# Designing a minibinder against a PemK/MazF family toxin

The target is a bacterial type II toxin-antitoxin system toxin of the PemK/MazF family; the sequence shown may be one domain of a longer protein. Toxins of this family are typically ribonucleases held in check by a partner antitoxin.

Target sequence: MYNQREIVLVPFPYSDLTSVKRRPVVILSNNRFNENRKDLVVAAITSKEFTDEYSVIITNNELEYGILPEPSVIKISKLFTIHKSKVVKKFSILNHSSFEEVTKKLRLLFENG

The binding site combines three kinds of surface. Target L9, P24 and F91, on strands, lie near a loop running I67, L68, P69, and together these offer a greasy face. Target K21, R22, R23 and K89 make the strands beside it strongly basic. Target E49 and E70 add negative charge at another edge, while N60 and S47 are polar.

The binder is a 69-residue helical minibinder that meets the target with helices 1 and 3.

Starting design: MSEPERRIEAALRRAQKAIRKIKKDGPSGLEELRKLMEEVEKIAKENGLEELLEVALYMMEYAEEVLEQ

Co-folded model of the target and the binder:
Amino acid sequence: MYNQREIVLVPFPYSDLTSVKRRPVVILSNNRFNENRKDLVVAAITSKEFTDEYSVIITNNELEYGILPEPSVIKISKLFTIHKSKVVKKFSILNHSSFEEVTKKLRLLFENG
Amino acid sequence: MSEPERRIEAALRRAQKAIRKIKKDGPSGLEELRKLMEEVEKIAKENGLEELLEVALYMMEYAEEVLEQ
């Protein structure tokens, strides 16, 4: 079972055919959505190179459990769906206060403007 | 938290520092990182902590990707 706020690794194919790198994503979709569907709605996590008003910074302090290799950002605008079968591993979970910031920035992204 | 989990978490935090050095200074930290991740993998396998095994594999993959850039 995959839950909202969980950070999971998913495959990201290389341009060549020899390897697939794994990338972290955070599960945005709520547990009711996740329970009965084959897809999850997620946002990409990248290194902390670029922070803007549509990014949420993640350090060790923003995680309830687990560790990322370095301080990172959730890129709120990099939303996509993945099939559950593509999830390689659960390895972390975002704390509640940081996830609340994620939802605020999602609402900001979709506001009429 | 169990003693094996505490040892793994300590090694993972040192791995974060090693990755920072690799990013700034290049491959000199890679040997330390490899040793740390081998320790994590050994402890994780011996104690049934497979989730932490995958974290170690990801740390190595991440560091190798950083060096490719």

In helix 1, binder L12, Q16, I19 and K23 ran along the 67–70 loop. In helix 3, V55, Y58, M59 and Y62 covered greasy surface, and E54, E61, E65 and E68 faced the basic strands. Every structure and every binding effect described here was computed; none was measured.

## E9→V and Q16→F

Both substitutions fell in helix 1. E9 had no steady contact with the target. Q16 lay against target I67 and hydrogen-bonded to N60 and to the backbone of L68. The double mutant was expected to be a much weaker binder, so the working design stayed as it was. The model could not place it reliably, leaving no new contacts to read. Phenylalanine's side chain cannot hydrogen-bond as glutamine's does, which may have contributed, but V9 was not tested separately.

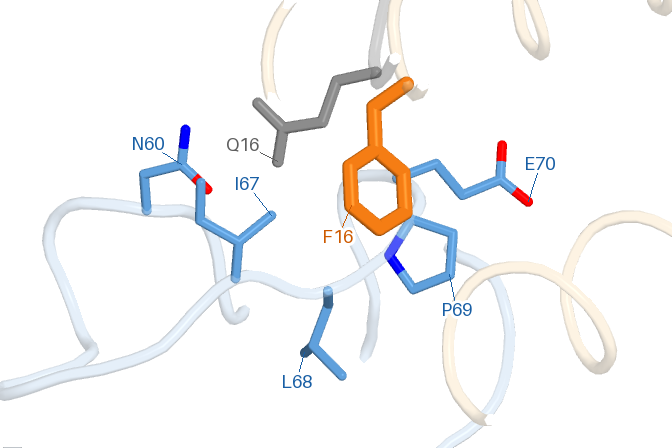
Q16→F near target N60, I67, L68, P69 and E70, with the old side chain in gray, the new one in orange and the target's residues in blue. Throughout, dashed lines are the polar contacts of just the one model drawn; the discussion ignores those that don't recur across predictions.

## E61→D and E65→S

These helix 3 residues faced the basic strands: E61 formed a salt bridge with target R22, and E65 paired with K21 and R23. By the model, this mutant was less likely to bind, and it was not carried forward. Its placement was too uncertain to show what replaced those contacts. Serine has no charge to offer K21 or R23, a plausible cost, though the pair was not separated.

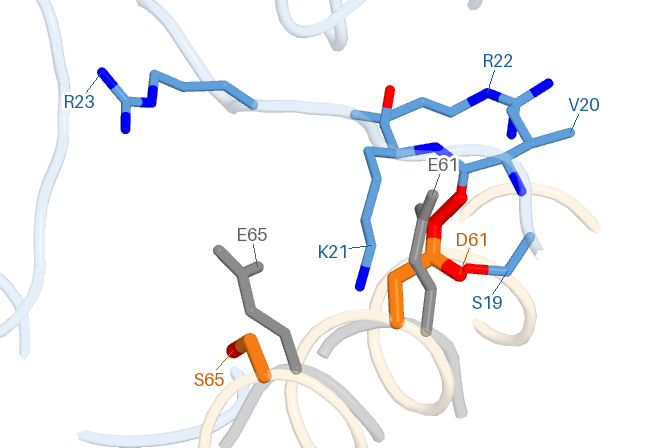
E61→D and E65→S beside target S19, V20, K21, R22 and R23.

## E9→N and M59→F

E9 was still without a steady contact, while M59 in helix 3 packed on target L68 and P69. Together the substitutions were expected to help, and the mutant became the working design. F59 kept both contacts and added I67; N9 came only loosely near G66 and I67. A flat aromatic ring probably suits this greasy loop, although N9's share is unknown. Elsewhere, E68 lost its salt bridge with K21.

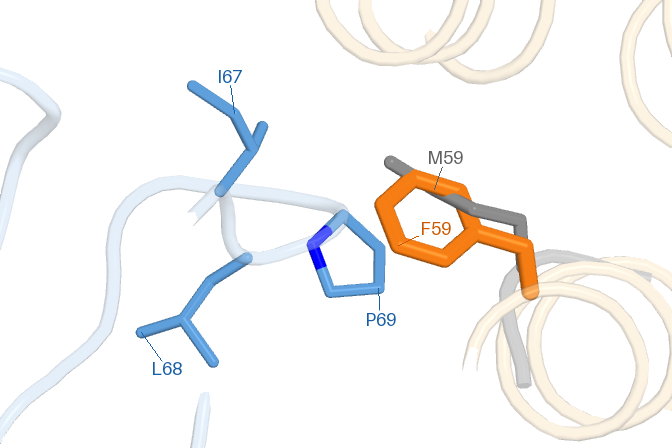
M59→F against target I67, L68 and P69.

## E68→K

Near the end of helix 3, E68 now had no steady contact. Reversing its charge made almost no difference to predicted binding, and the working design was kept. K68 only grazed target Y14. With no salt bridge in place to lose, the neutral result is understandable.

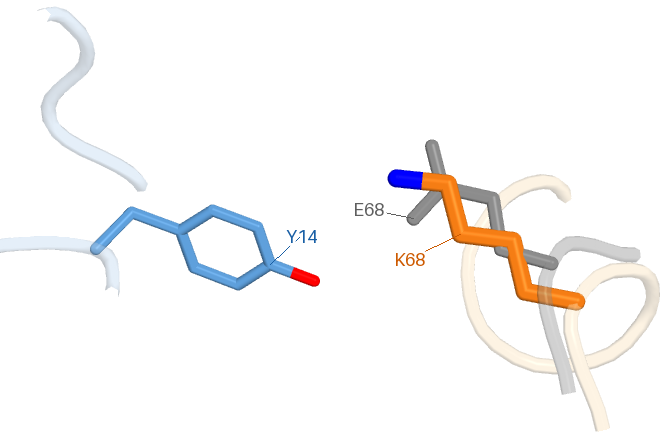
E68→K near target Y14.

## K23→R and E61→D

K23, in helix 1, packed on target E70 and formed a salt bridge with it. E61 paired with R22 and also hydrogen-bonded to that residue's backbone. This mutant was predicted to be a stronger binder and was carried forward. R23 now bridged both E49 and E70, while D61 kept its links to R22 and packed on K21. Both substitutions preserved charge, which likely mattered here; their separate effects are unknown.

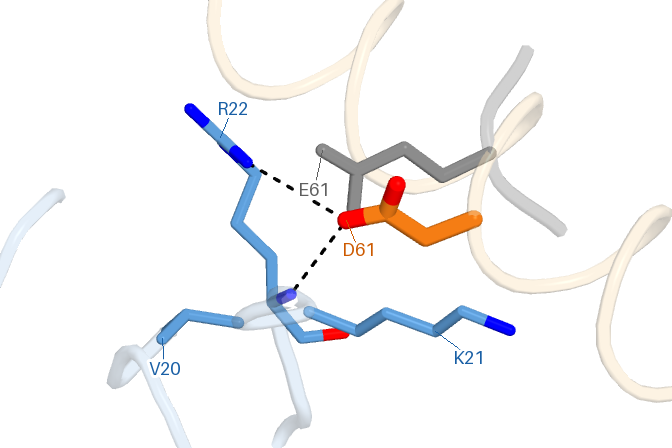
E61→D beside target V20, K21 and R22.

## R23→P, Y58→W, D61→R and V66→R

R23 held the two target acids, D61 held R22, and Y58 packed on L9, R22, P24, P69 and F91. V66 made only marginal contact with E70. Combining the four was expected to hurt severely, and the working design stood. W58 still covered much of the greasy face and R66 gained a salt bridge with E70, but P23 touched nothing steadily and R61 only brushed V20. Placing a positive charge at 61, close to basic residues, is one likely problem among several possible ones.

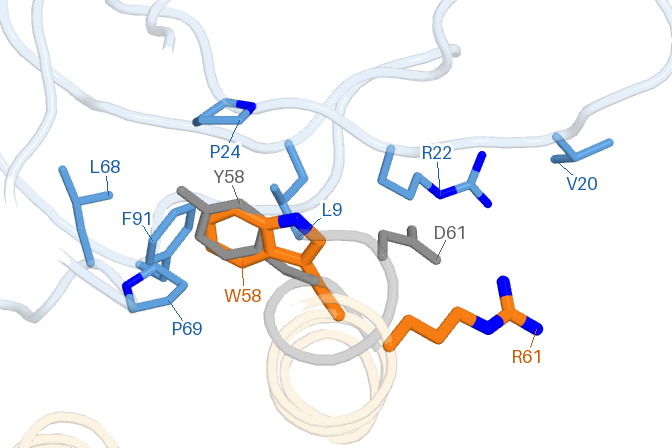
Y58→W and D61→R near target L9, V20, R22, P24, L68, P69 and F91.

## L57→N, F59→L, Y62→A and Q69→M

L57 packed on target R22, F59 on I67, L68 and P69, and Y62 on P69 and E70, with a hydrogen bond to E70. Q69, at the binder's tail, made slight contact with S47. The model rated this mutant far less likely to bind, so nothing was kept. It gave no dependable placement. Three substitutions reduced greasy or aromatic side chains, a probable loss of packing that cannot be assigned to any one position.

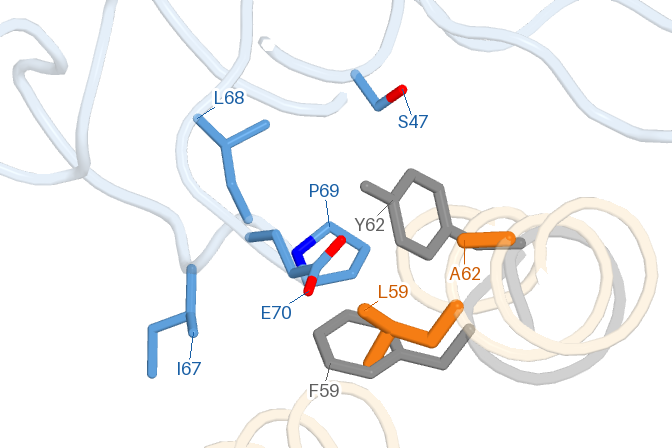
Y62→A and F59→L near target S47, I67, L68, P69 and E70.

## E54→W and E68→Q

E54 formed a salt bridge with target R22 and packed on V88 and K89; E68 had regained its salt bridge with K21. A large drop in predicted binding followed, and the working design was unchanged. W54 packed on R22 and V88, while Q68 had no steady contact. Two negative charges had gone from a helix facing basic strands, which may explain the drop.

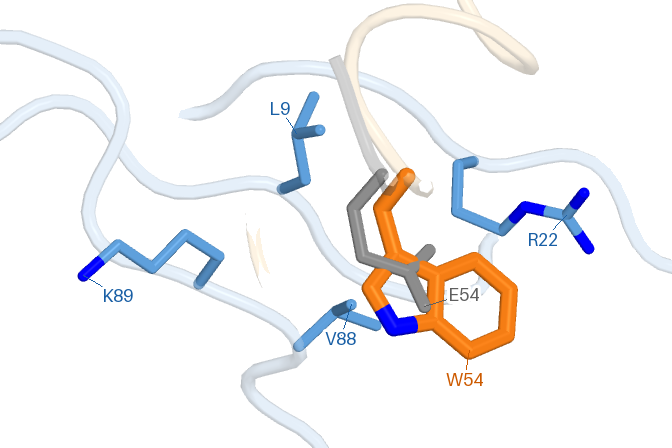
E54→W near target L9, R22, V88 and K89.

## Y58→Q, D61→W, Y62→M and Q69→E

Y58 sat on the greasy face, D61 engaged K21 and R22, and Y62 rested on P69 and E70. Q69 again made little contact. This combination was expected to be a far weaker binder and was dropped. No trustworthy arrangement emerged. Exchanging an aromatic ring for a polar chain at 58 and a charge for a greasy ring at 61 plausibly mismatched both surfaces.

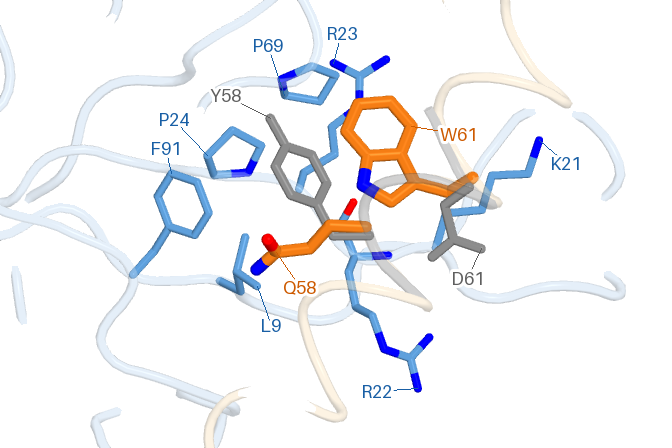
Y58→Q and D61→W near target L9, K21, R22, R23, P24, P69 and F91.

## Y62→T

Y62 packed on target P69 and E70 and hydrogen-bonded to E70. This single substitution was expected to help, and T62 entered the working design. The smaller residue kept the packing but lost the hydrogen bond, and D61 lost its salt bridge with R22 while keeping the backbone hydrogen bond. The contacts do not explain the gain; they suggest only that the tyrosine's bulk and hydrogen bond were dispensable.

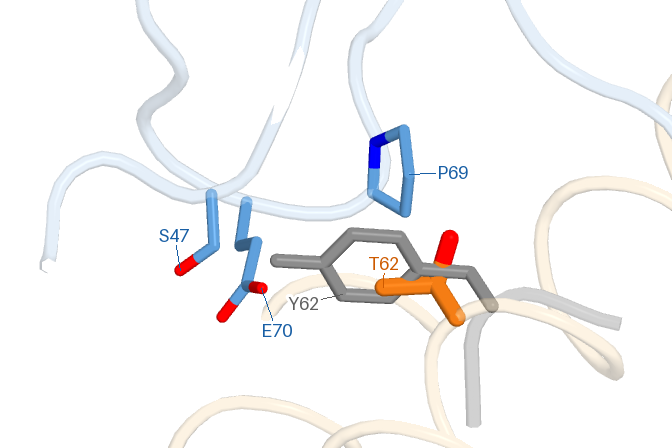
Y62→T beside target S47, P69 and E70.

## E51→Q, L52→G, L57→F and Y58→I

E51 packed on target K89, L52 lay marginally near it, L57 packed on R22, and Y58 covered L9, P24, P69 and F91. By the model, the mutant was much less likely to bind; the working design remained. I58 kept L9, P69 and F91 but lost P24, F57 made weaker contact with R22, and positions 51 and 52 had no steady contact. Loss of the aromatic ring at 58 may have weakened the greasy packing, but the four effects cannot be separated.

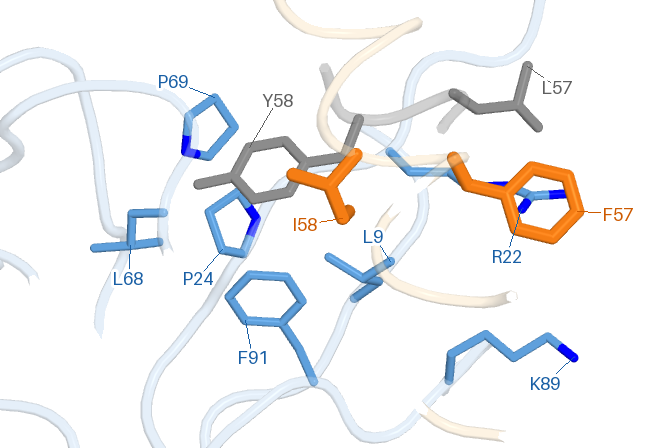
Y58→I and L57→F near target L9, R22, P24, L68, P69, K89 and F91.

## E5→M, I19→V, G29→S and V55→T

E5 and G29 had no steady target contacts. I19 packed on P69, and V55 on K89 and F91. The four together were expected to help, and all were carried forward. V19 packed on both P69 and E70, T55 made only light contact with L9, K89 and F91, and M5 and S29 still touched nothing steadily. These small shifts do not show which substitution helped.

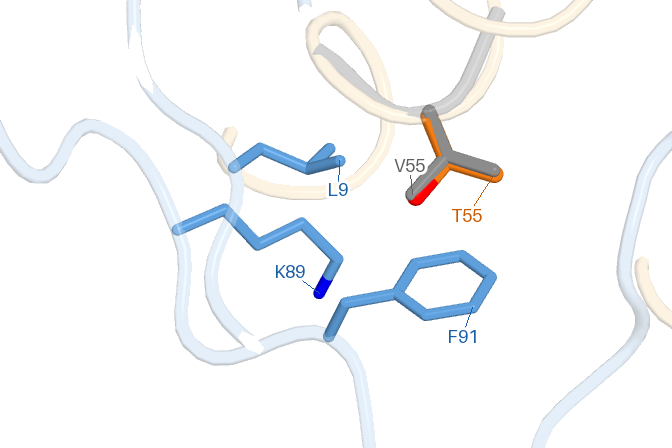
V55→T near target L9, K89 and F91.

## E51→D, E54→W, Y58→L and D61→T

E51 was marginal, E54 held R22 and packed on V88 and K89, Y58 filled the greasy face, and D61 packed on K21 and hydrogen-bonded to R22's backbone. Predicted binding fell sharply, so the working design was retained. W54 packed on L9, V88 and K89, L58 lost P24, and T61 kept only K21. Replacing two acids with uncharged residues probably suited the basic strands poorly.

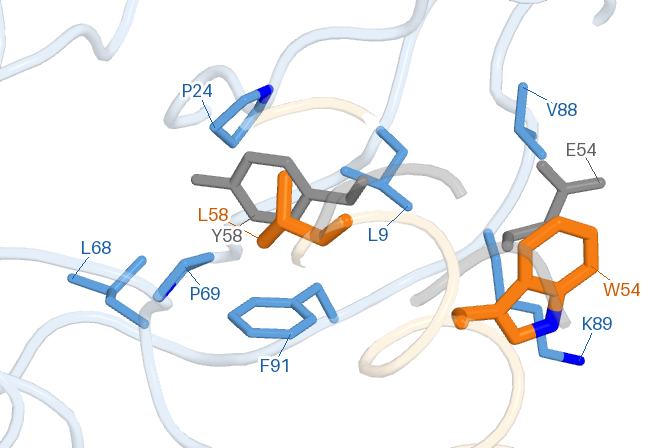
Y58→L and E54→W near target L9, P24, L68, P69, V88, K89 and F91.

## E64→D and E65→M

E64 lay at the margin near target K21, while E65 packed on R23 and formed a salt bridge with it. The mutant was predicted to bind about as well as before, and it was not adopted. D64 changed little; M65 gave up the salt bridge but packed on Y14, K21 and R23. Broader packing may have offset the lost charge.

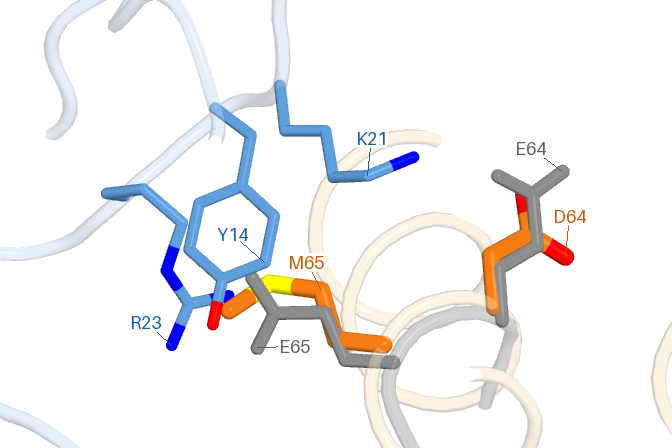
E65→M and E64→D near target Y14, K21 and R23.

## Y58→F, F59→L, E65→D and Q69→D

Y58 and F59 covered the greasy face and loop, E65 paired with R23, and Q69 lay near E49 and F50. This mutant was expected to be a much weaker binder, and the working design was left alone. The model found no placement to trust. F58 kept an aromatic ring but lost the hydroxyl, while L59 lost its ring; either could have contributed, as could the other two.

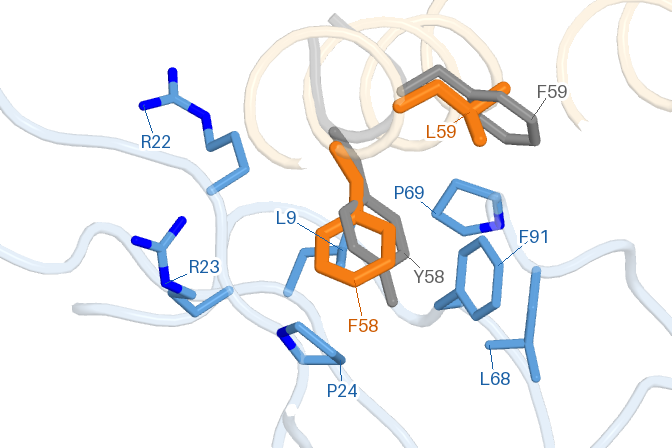
Y58→F and F59→L near target L9, R22, R23, P24, L68, P69 and F91.

## N9→G, L12→M, E54→P and E68→S

N9 and L12 packed on target I67, E54 joined R22, V88 and K89, and E68 formed a salt bridge with K21. Together the substitutions were expected to hurt badly, and none was kept. G9 and M12 held I67 only lightly, P54 retained V88 and K89 without the salt bridge, and S68 made no steady contact. Proline is generally a poor fit within a helix, a likely but unisolated liability.

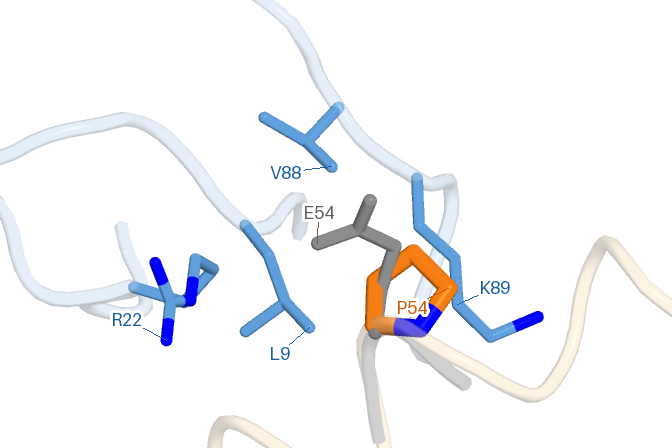
E54→P near target L9, R22, V88 and K89.

## The final design

The best design was the mutant that brought in M5, V19, S29 and T55, on top of N9, R23, F59, D61 and T62. It is expected to be a far stronger binder than the starting design, and its modelled interface is confident.

Final design: MSEPMRRINAALRRAQKAVRKIRKDGPSSLEELRKLMEEVEKIAKENGLEELLETALYFMDTAEEVLEQ

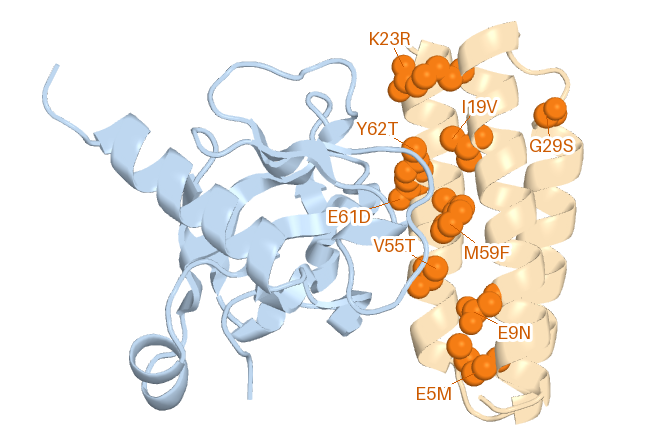
The whole final complex, with the target in pale blue, the binder in pale orange and the side chains that differ from the start as orange spheres.

## What this target wants from a binder

The predictions favor a greasy, partly aromatic center. Y58 covers target L9, P24, P69 and F91, and every mutant that replaced it, even with W or F, fared far worse, though always alongside other substitutions. F59 suits the I67–P69 loop; leucine there appeared only in failing combinations. L12 and V19 extend the packing, while T62 shows that a small residue can serve beside P69 and E70.

Around that center, charge should oppose charge. Acids at 54 and 61 suit the basic strands, and R23 suits target E49 and E70. The acids at 65 and 68 look more negotiable: M65 was tolerated, as was K68 when no salt bridge was present. Q16 is worth keeping for its polar links to N60 and L68's backbone.

The predictions advise against positive or bulky greasy residues at 61, tryptophan or proline at 54, and proline at 23. Those warnings come from combined substitutions, so each remains a caution rather than a proven rule.